# Side-chain changes in an antibody Fv modelled against a Robinsoniella HPr protein

The target is an HPr family phosphocarrier protein from Robinsoniella, or possibly one domain of it. The binder is an antibody Fv, with VH and VL each numbered sequentially.

Target sequence: MNRGMKINLNEVSKAQEFVKLCSTYEDDVNVYSGRYILDGKSIIGIFSADLSQTVQAEILTPDKAVADDFYTKISKYGVK

Starting Fv: VH: EVQLQQSGAELVKPGASVKLSCKASGYTFTNYRMHWVKQRPGQGLEWIGLINLKTGRAYYNEKFKTRATLTVDKSSSTAYMQLSSLTSEDSAVYYCARQPLFVVANYLDVWGTGTTVTVSS VL: QIVLTQSPALMAASPGEKVTITCSVSSSVDGAFLHWYQQKSETSPKPWIYGDSNLASGVPIRFSGSGSGTSYSLTISSLEAEDAATYYCQQQEGFPLTFGGGTKLEIK

Structure prediction before any mutation:
């Protein structure tokens, strides 16, 4: 089961920062929250989720270098 | 009324390419991804790929990656799929289907009318 | 990739009977990403059940979905003639998206 990295966006500032980061990539970012797949670039979409819960973030890219860069940058939201 | 109208049937020869269209109406086109799905006669459904209708970025099933190209013309609310190097195995009905990009259910909620492609000598 | 195996591939049942169609998944899928579609002859698939157990708009309440992990089912509590169709399960857990092979339901 490989749906990207588990992260916490449980503060408004983290969620806003995360959306801005996702927007710097050309590739789509999926955010898995419960039964929903949300657009990581949509502030409205992200704030509609239950952010008190862990979510998973996955970048949809065939480029390993882009994927590695993305996961490195979002690791600061990672679950311990 | 939300509709996805697909282009008409295609009869093509092996080795050729085909470009199928999927025209959307009745909703905000760029709030969705468009998926493409293949259905061979008497067989199940096979996912080809998706395209983000706002950005034009596409993601493909590895099986189709070298032969399929997904594109979008936002001004006409039309998504396209080009499939090259056709063989008899590509004879099928091809569907477009949309996926919402927000909290409301993310399944493929509206399907196009389908385009039949027949590859014959 | 995740393989979905539907059983039975073909069945016939009489009006009023309870019908159960199963979908076995090669690796665990969160039910939130397991969907069912109905397809009638010569038409496009329609969403039928999403997220394992939620009925799509317009789907009769005689339909239900259940399951978890690697085993899911679609049940019709009392079959009606209009239910004759092929039913497909689909997973959205991972890419590529995959569908079951379908269960064709006919009315006796």

The site spans strand and loop residues of the target, including an acidic patch (Glu26, Asp27, Asp28), the stretch from Arg35 to Asp39, the segment from Glu58 to Pro62, and Arg3 near the N terminus.

All structures are predicted, and every binding outcome is computed from them rather than measured. Each design is made from, and compared with, the best one so far, called the reference.

## 1. VH Leu101His

Computed binding goes down with VH Leu101His, and the starting Fv remains the reference. The CDR-H3 leucine only grazes target Asp39, yet with histidine the complex cannot be modelled reliably. So slight a contact does not explain the loss.

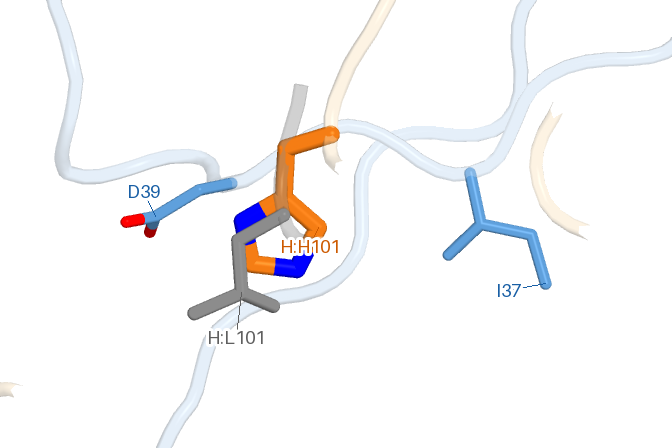
VH Leu101His near target Ile37 and Asp39, with the old side chain in gray, the new one in orange and the target's residues in blue. Here and below, any dashes link polar atoms that lie close in one sampled model; some don't hold up in repeat predictions, and the text doesn't count them.

## 2. VH Val104Glu + VL Asp30Glu

VH Val104Glu + VL Asp30Glu is expected to enhance affinity and becomes the reference. In CDR-H3, Val104 only brushes target Tyr36, whereas Glu104 rests against it and forms a salt bridge with Arg35. In CDR-L1, Asp30 hardly reaches target Arg3, while the longer Glu30 pairs with it. Each glutamate meets a positive charge, so either could contribute.

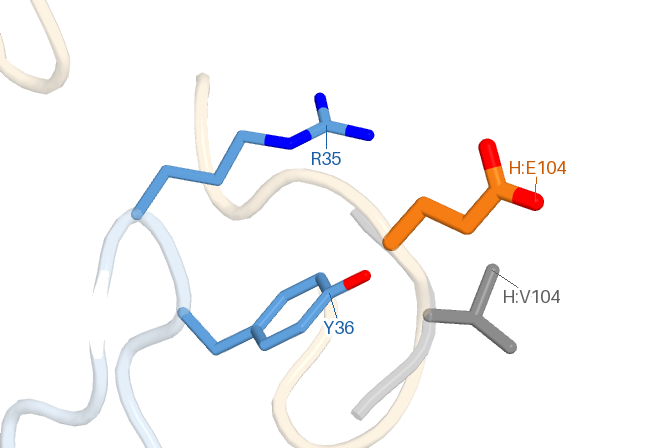
VH Val104Glu beside target Arg35 and Tyr36.

## 3. VH Thr55Ser

VH Thr55Ser ranks worse and is dropped. Threonine and serine alike make only marginal contact with target Asp28. The missing methyl group may help shape CDR-H2, but the contacts offer no explanation.

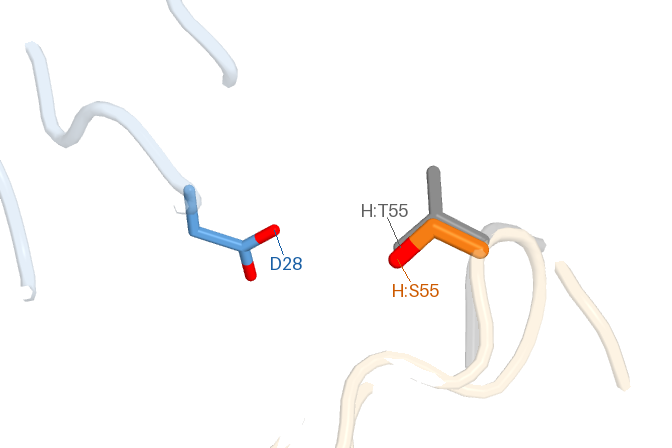
VH Thr55Ser near target Asp28.

## 4. VH Arg57Lys

With VH Arg57Lys the modelled interface deteriorates, so arginine stays. Arg57, in CDR-H2, lies against target Glu26 and Asp27 and forms salt bridges with them. Lysine keeps the packing but loses the ion pairing, and a backbone hydrogen bond gained between VH Phe102 and target Ile37 does not compensate. Arginine's broad guanidinium group probably spans neighbouring carboxylates better than lysine's amine.

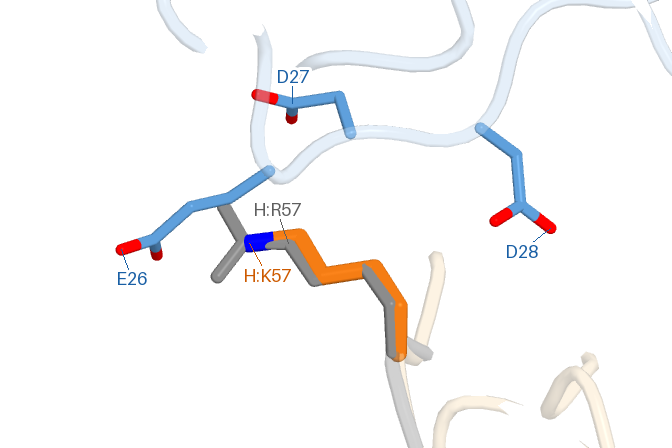
VH Arg57Lys with target Glu26, Asp27 and Asp28.

## 5. VH Asn52Glu + Tyr59Trp

VH Asn52Glu + Tyr59Trp gives a large predicted loss and is discarded. In the reference CDR-H2, Asn52 hydrogen-bonds to target Asp28, and Tyr59 lies against target Leu60 and Thr61. The variant has no dependable pose. Glutamate may be repelled by Asp28 and tryptophan may be too bulky, but this design cannot separate the effects.

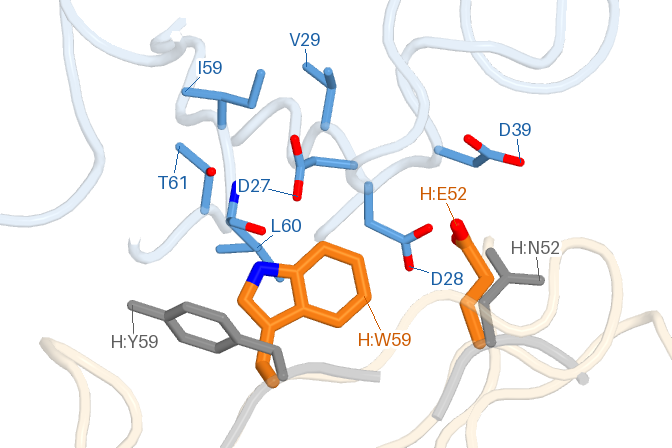
VH Asn52Glu + Tyr59Trp laid onto the earlier pose, with target Asp27, Asp28, Asp39, Leu60 and Thr61.

## 6. VL Phe95Tyr

VL Phe95Tyr ranks better and is carried forward. The CDR-L3 phenylalanine sits against target Glu58 and Leu60. Tyrosine preserves that packing and adds a hydrogen bond to target Asn30. The gain plausibly comes from giving the added hydroxyl a polar partner while keeping the ring.

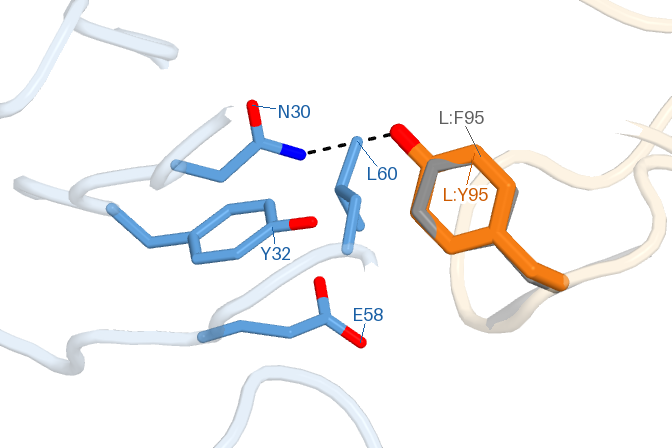
VL Phe95Tyr with target Asn30, Tyr32, Glu58 and Leu60.

## 7. VL Ala32Ile + Gly94Gln

Computed binding falls sharply with VL Ala32Ile + Gly94Gln, and neither change is kept. In CDR-L1, isoleucine contacts target Arg35 as alanine does. In CDR-L3, glutamine skims target Asn2 as glycine does. These similar contacts leave the loss unexplained, although crowding or a strained loop is possible.

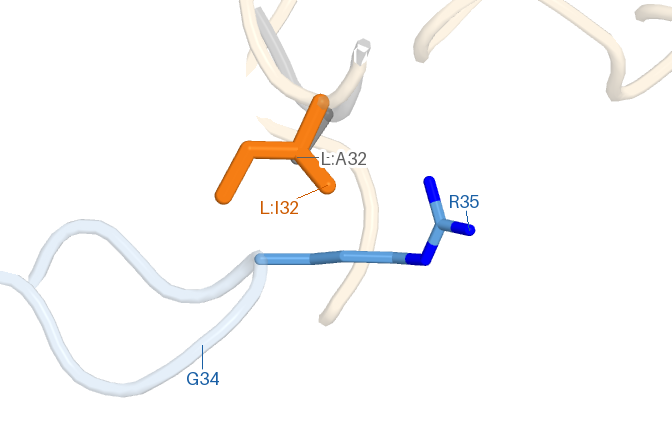
VL Ala32Ile beside target Gly34 and Arg35.

## 8. VH Asn106Asp

VH Asn106Asp is expected to reduce affinity greatly and is rejected. Asn106, in CDR-H3, rests on target Ile37 and hydrogen-bonds to the backbone of Arg35 and Ile37. With aspartate, no reliable complex emerges. The side chains are nearly the same shape, so the likely cause is the exchange of an amide donor for a charge that cannot donate to backbone carbonyls.

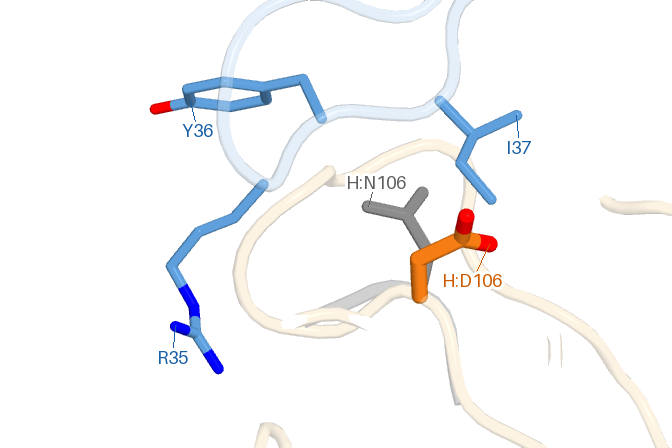
VH Asn106Asp laid onto the earlier pose, with target Arg35, Tyr36 and Ile37.

## 9. VH Tyr59Arg

VH Tyr59Arg ranks far worse, leaving the reference unchanged. Tyr59 covers target Leu60, Thr61 and Pro62, whereas the arginine variant cannot be placed with confidence. This uncharged surface seems to suit a flat ring better than a flexible, charged chain.

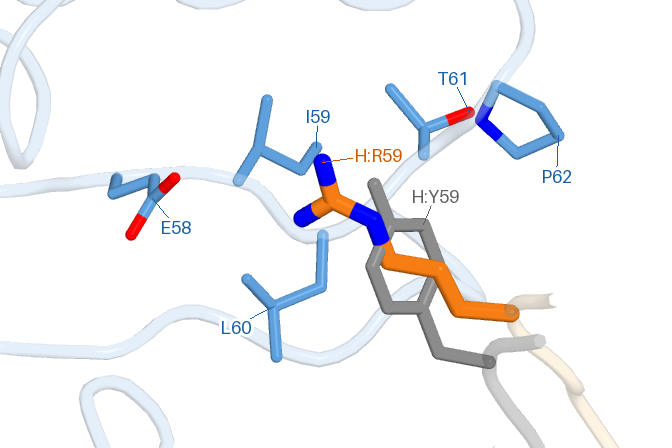
VH Tyr59Arg with target Glu58, Leu60, Thr61 and Pro62.

## 10. VH Asn52Lys

A large predicted loss follows VH Asn52Lys, so asparagine is retained. Asn52 nestles against target Asp28 and hydrogen-bonds to it. Lysine might seem a natural partner for that aspartate, yet the pose becomes uncertain. Together with the glutamate in design 5, this suggests that a short, neutral side chain fits better than a longer one of either charge.

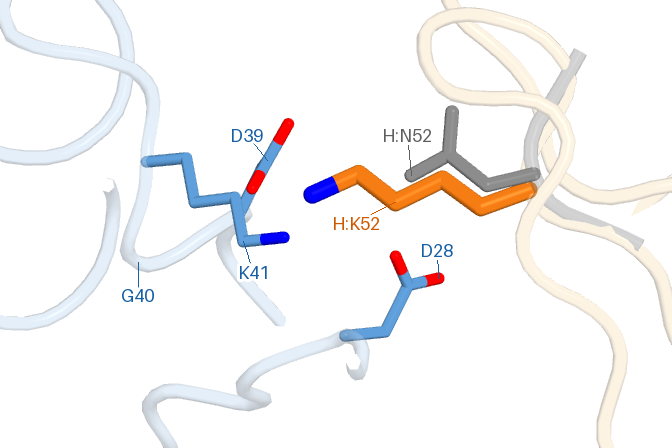
VH Asn52Lys laid onto the earlier pose, with target Asp28, Asp39, Gly40 and Lys41.

## 11. VL Phe33Ser

The modelled interface deteriorates severely with VL Phe33Ser, which is set aside. Phe33, in CDR-L1, packs against target Arg3, Tyr32 and Ile37. The serine variant has no trustworthy pose, probably because a small polar side chain cannot fill the space that the ring occupies.

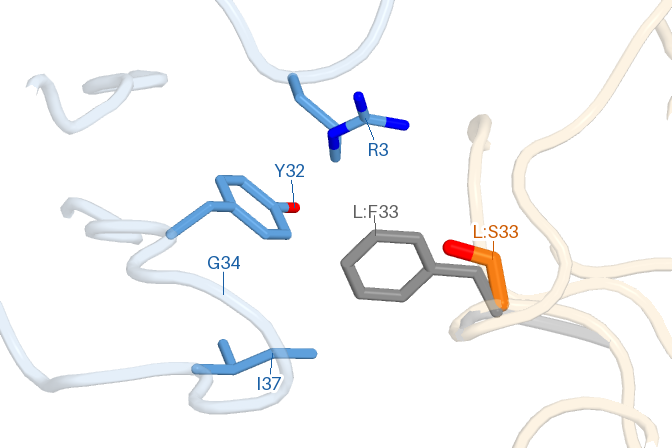
VL Phe33Ser laid onto the earlier pose, with target Arg3, Tyr32, Gly34 and Ile37.

## 12. VH Phe102Tyr + VL Glu93Tyr

Computed binding goes up with VH Phe102Tyr + VL Glu93Tyr, making it the reference. In CDR-H3, Phe102 contacts target Gly45 and forms a backbone hydrogen bond with Ile37, while Tyr102 only grazes Ile37 and Leu38. In CDR-L3, Glu93 contacts target Asn2 and forms a salt bridge with Arg3, whereas Tyr93 lies against Arg3 and makes a backbone hydrogen bond with it. VL Phe33 also gains contact with target Arg35. Better packing around the arginines may outweigh the lost interactions, but neither change can be credited alone.

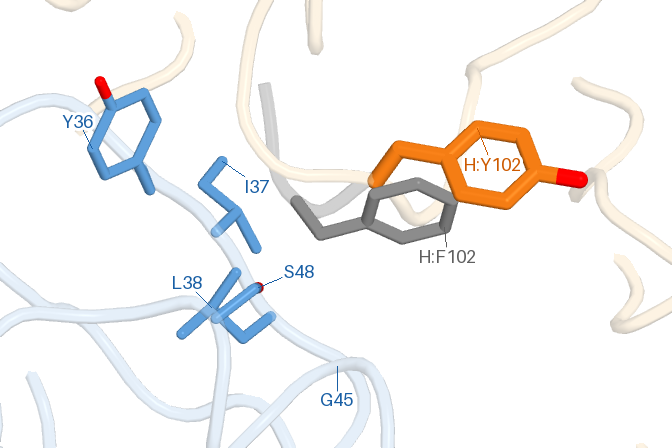
VH Phe102Tyr with target Tyr36, Ile37, Leu38 and Gly45.

## 13. VH Tyr59Pro + Asn106Met

VH Tyr59Pro + Asn106Met ranks much worse and is not adopted. Proline removes the ring that covers target Leu60 to Pro62, and methionine removes the amide that bonds to the backbone of target Ile37. No convincing complex is predicted. Either loss could suffice, given designs 8 and 9.

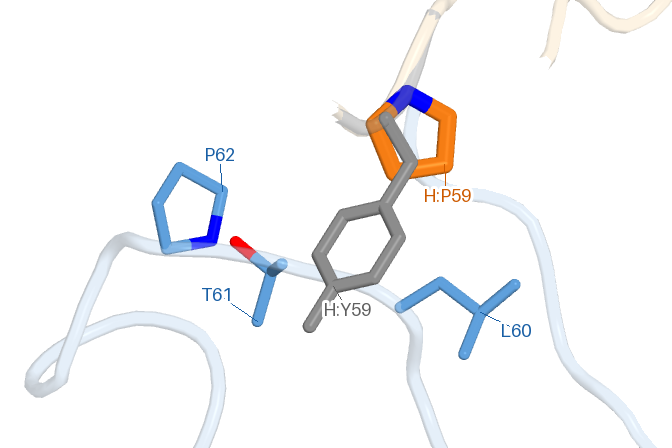
VH Tyr59Pro laid onto the earlier pose, with target Leu60, Thr61 and Pro62.

## 14. VH Gln99Arg

VH Gln99Arg brings a predicted gain and becomes the reference. In CDR-H3, glutamine scarcely reaches target Ile37, while the longer arginine packs against it. VH Arg33 gains a salt bridge with target Asp39 and loses its hydrogen bond to Asn30, and VL Gln92 loses contact with Ile37. Arg99 forms no salt bridge with the target, so the benefit may lie in its reach and the rearrangement around it.

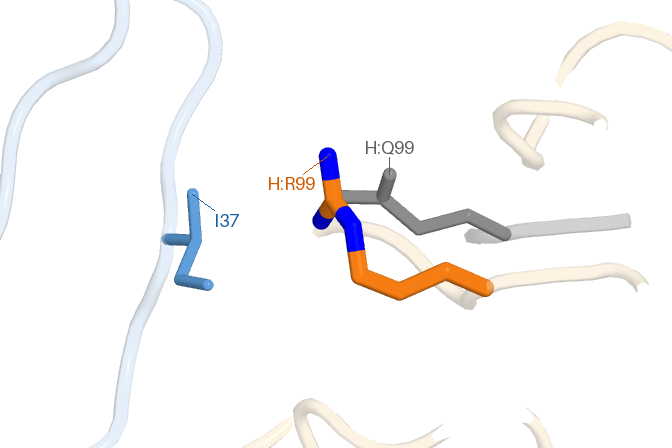
VH Gln99Arg beside target Ile37.

## 15. VH Arg99Ala + VL Gly51Thr

Predicted affinity drops steeply with VH Arg99Ala + VL Gly51Thr, and the reference stands. Alanine gives up the packing against target Ile37, while Thr51 in CDR-L2 presses on target Arg35, which glycine only brushes. VH Arg33 returns from target Asp39 to Asn30, and VH Arg57 and Tyr59 lose packing with Asp27 and Pro62, respectively. New contacts from VH Lys65 to the target Pro62 backbone and from VH Tyr102 to target Leu38 do not compensate. The loss fits a need for a long side chain at VH 99, although the threonine may share the blame.

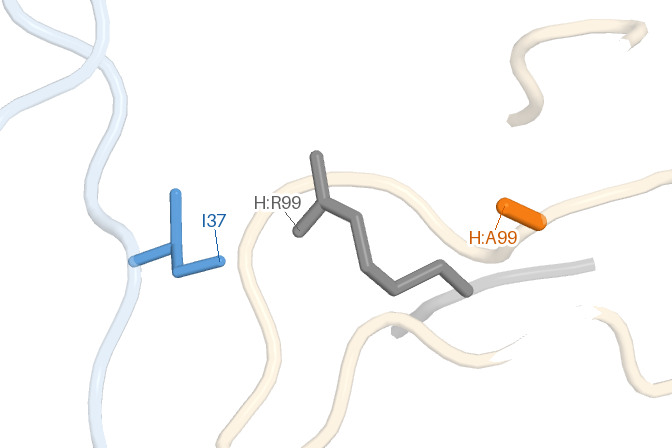
VH Arg99Ala beside target Ile37.

## 16. VL Ala32Ser

VL Ala32Ser leaves computed binding essentially unchanged, so alanine stays. Both residues rest against target Arg35, and the hydroxyl adds no evident interaction. The position appears to tolerate either small side chain.

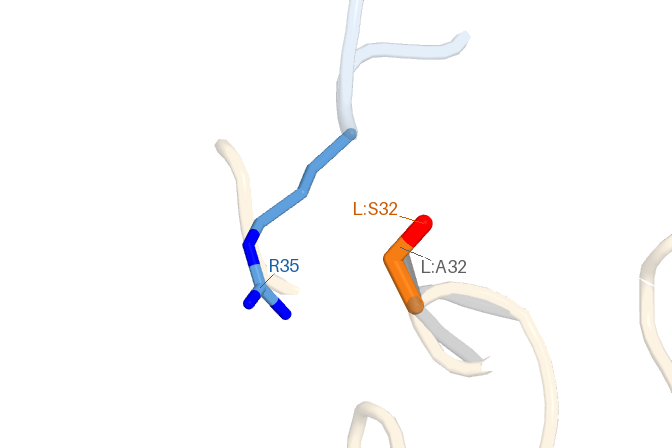
VL Ala32Ser beside target Arg35.

## What the target wants from a binder

Design 14 is the best overall and ranks far above the start, with a confidently predicted interface. It carries VH Gln99Arg + Phe102Tyr + Val104Glu and VL Asp30Glu + Glu93Tyr + Phe95Tyr.

Final Fv: VH: EVQLQQSGAELVKPGASVKLSCKASGYTFTNYRMHWVKQRPGQGLEWIGLINLKTGRAYYNEKFKTRATLTVDKSSSTAYMQLSSLTSEDSAVYYCARRPLYVEANYLDVWGTGTTVTVSS VL: QIVLTQSPALMAASPGEKVTITCSVSSSVEGAFLHWYQQKSETSPKPWIYGDSNLASGVPIRFSGSGSGTSYSLTISSLEAEDAATYYCQQQYGYPLTFGGGTKLEIK

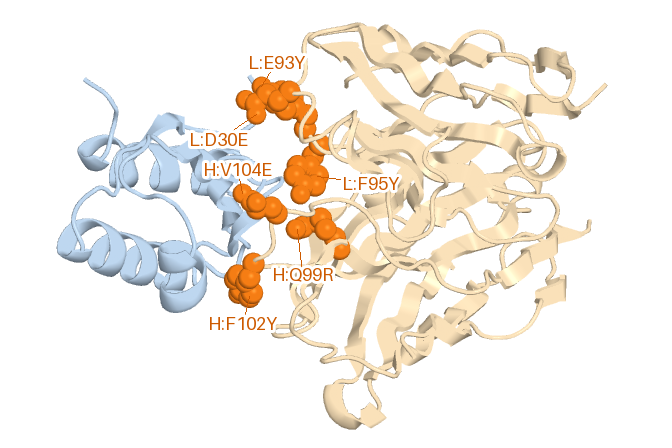
The whole final complex, with the target in pale blue, the Fv in pale orange and side chains that differ from the start as orange spheres.

At the target's acidic residues, the predictions favor arginine at VH 57 for Glu26 and Asp27, and a neutral asparagine at VH 52 for Asp28. VH Arg33, which is never varied, pairs with Asp28 and Asp39. Around target Ile37, they favor the long VH Arg99, the VL Phe33 ring and the VH Asn106 amide, which bonds to the neighbouring backbone. Near target Leu60, they favor tyrosines at VH 59 and VL 95, the latter also bonding to Asn30.

Support for VH Tyr102 and Glu104 and for VL Glu30 and Tyr93 comes only from paired changes, and the glutamates' salt bridges are not evident in the final model.

The predictions argue against losing the rings at VH 59 or VL 33, placing a charge at VH 52 or 106, or substituting lysine for VH Arg57. A small residue looks safest at VL 32. Even light contacts call for care, since replacing VH Leu101 or Thr55 lowers computed binding.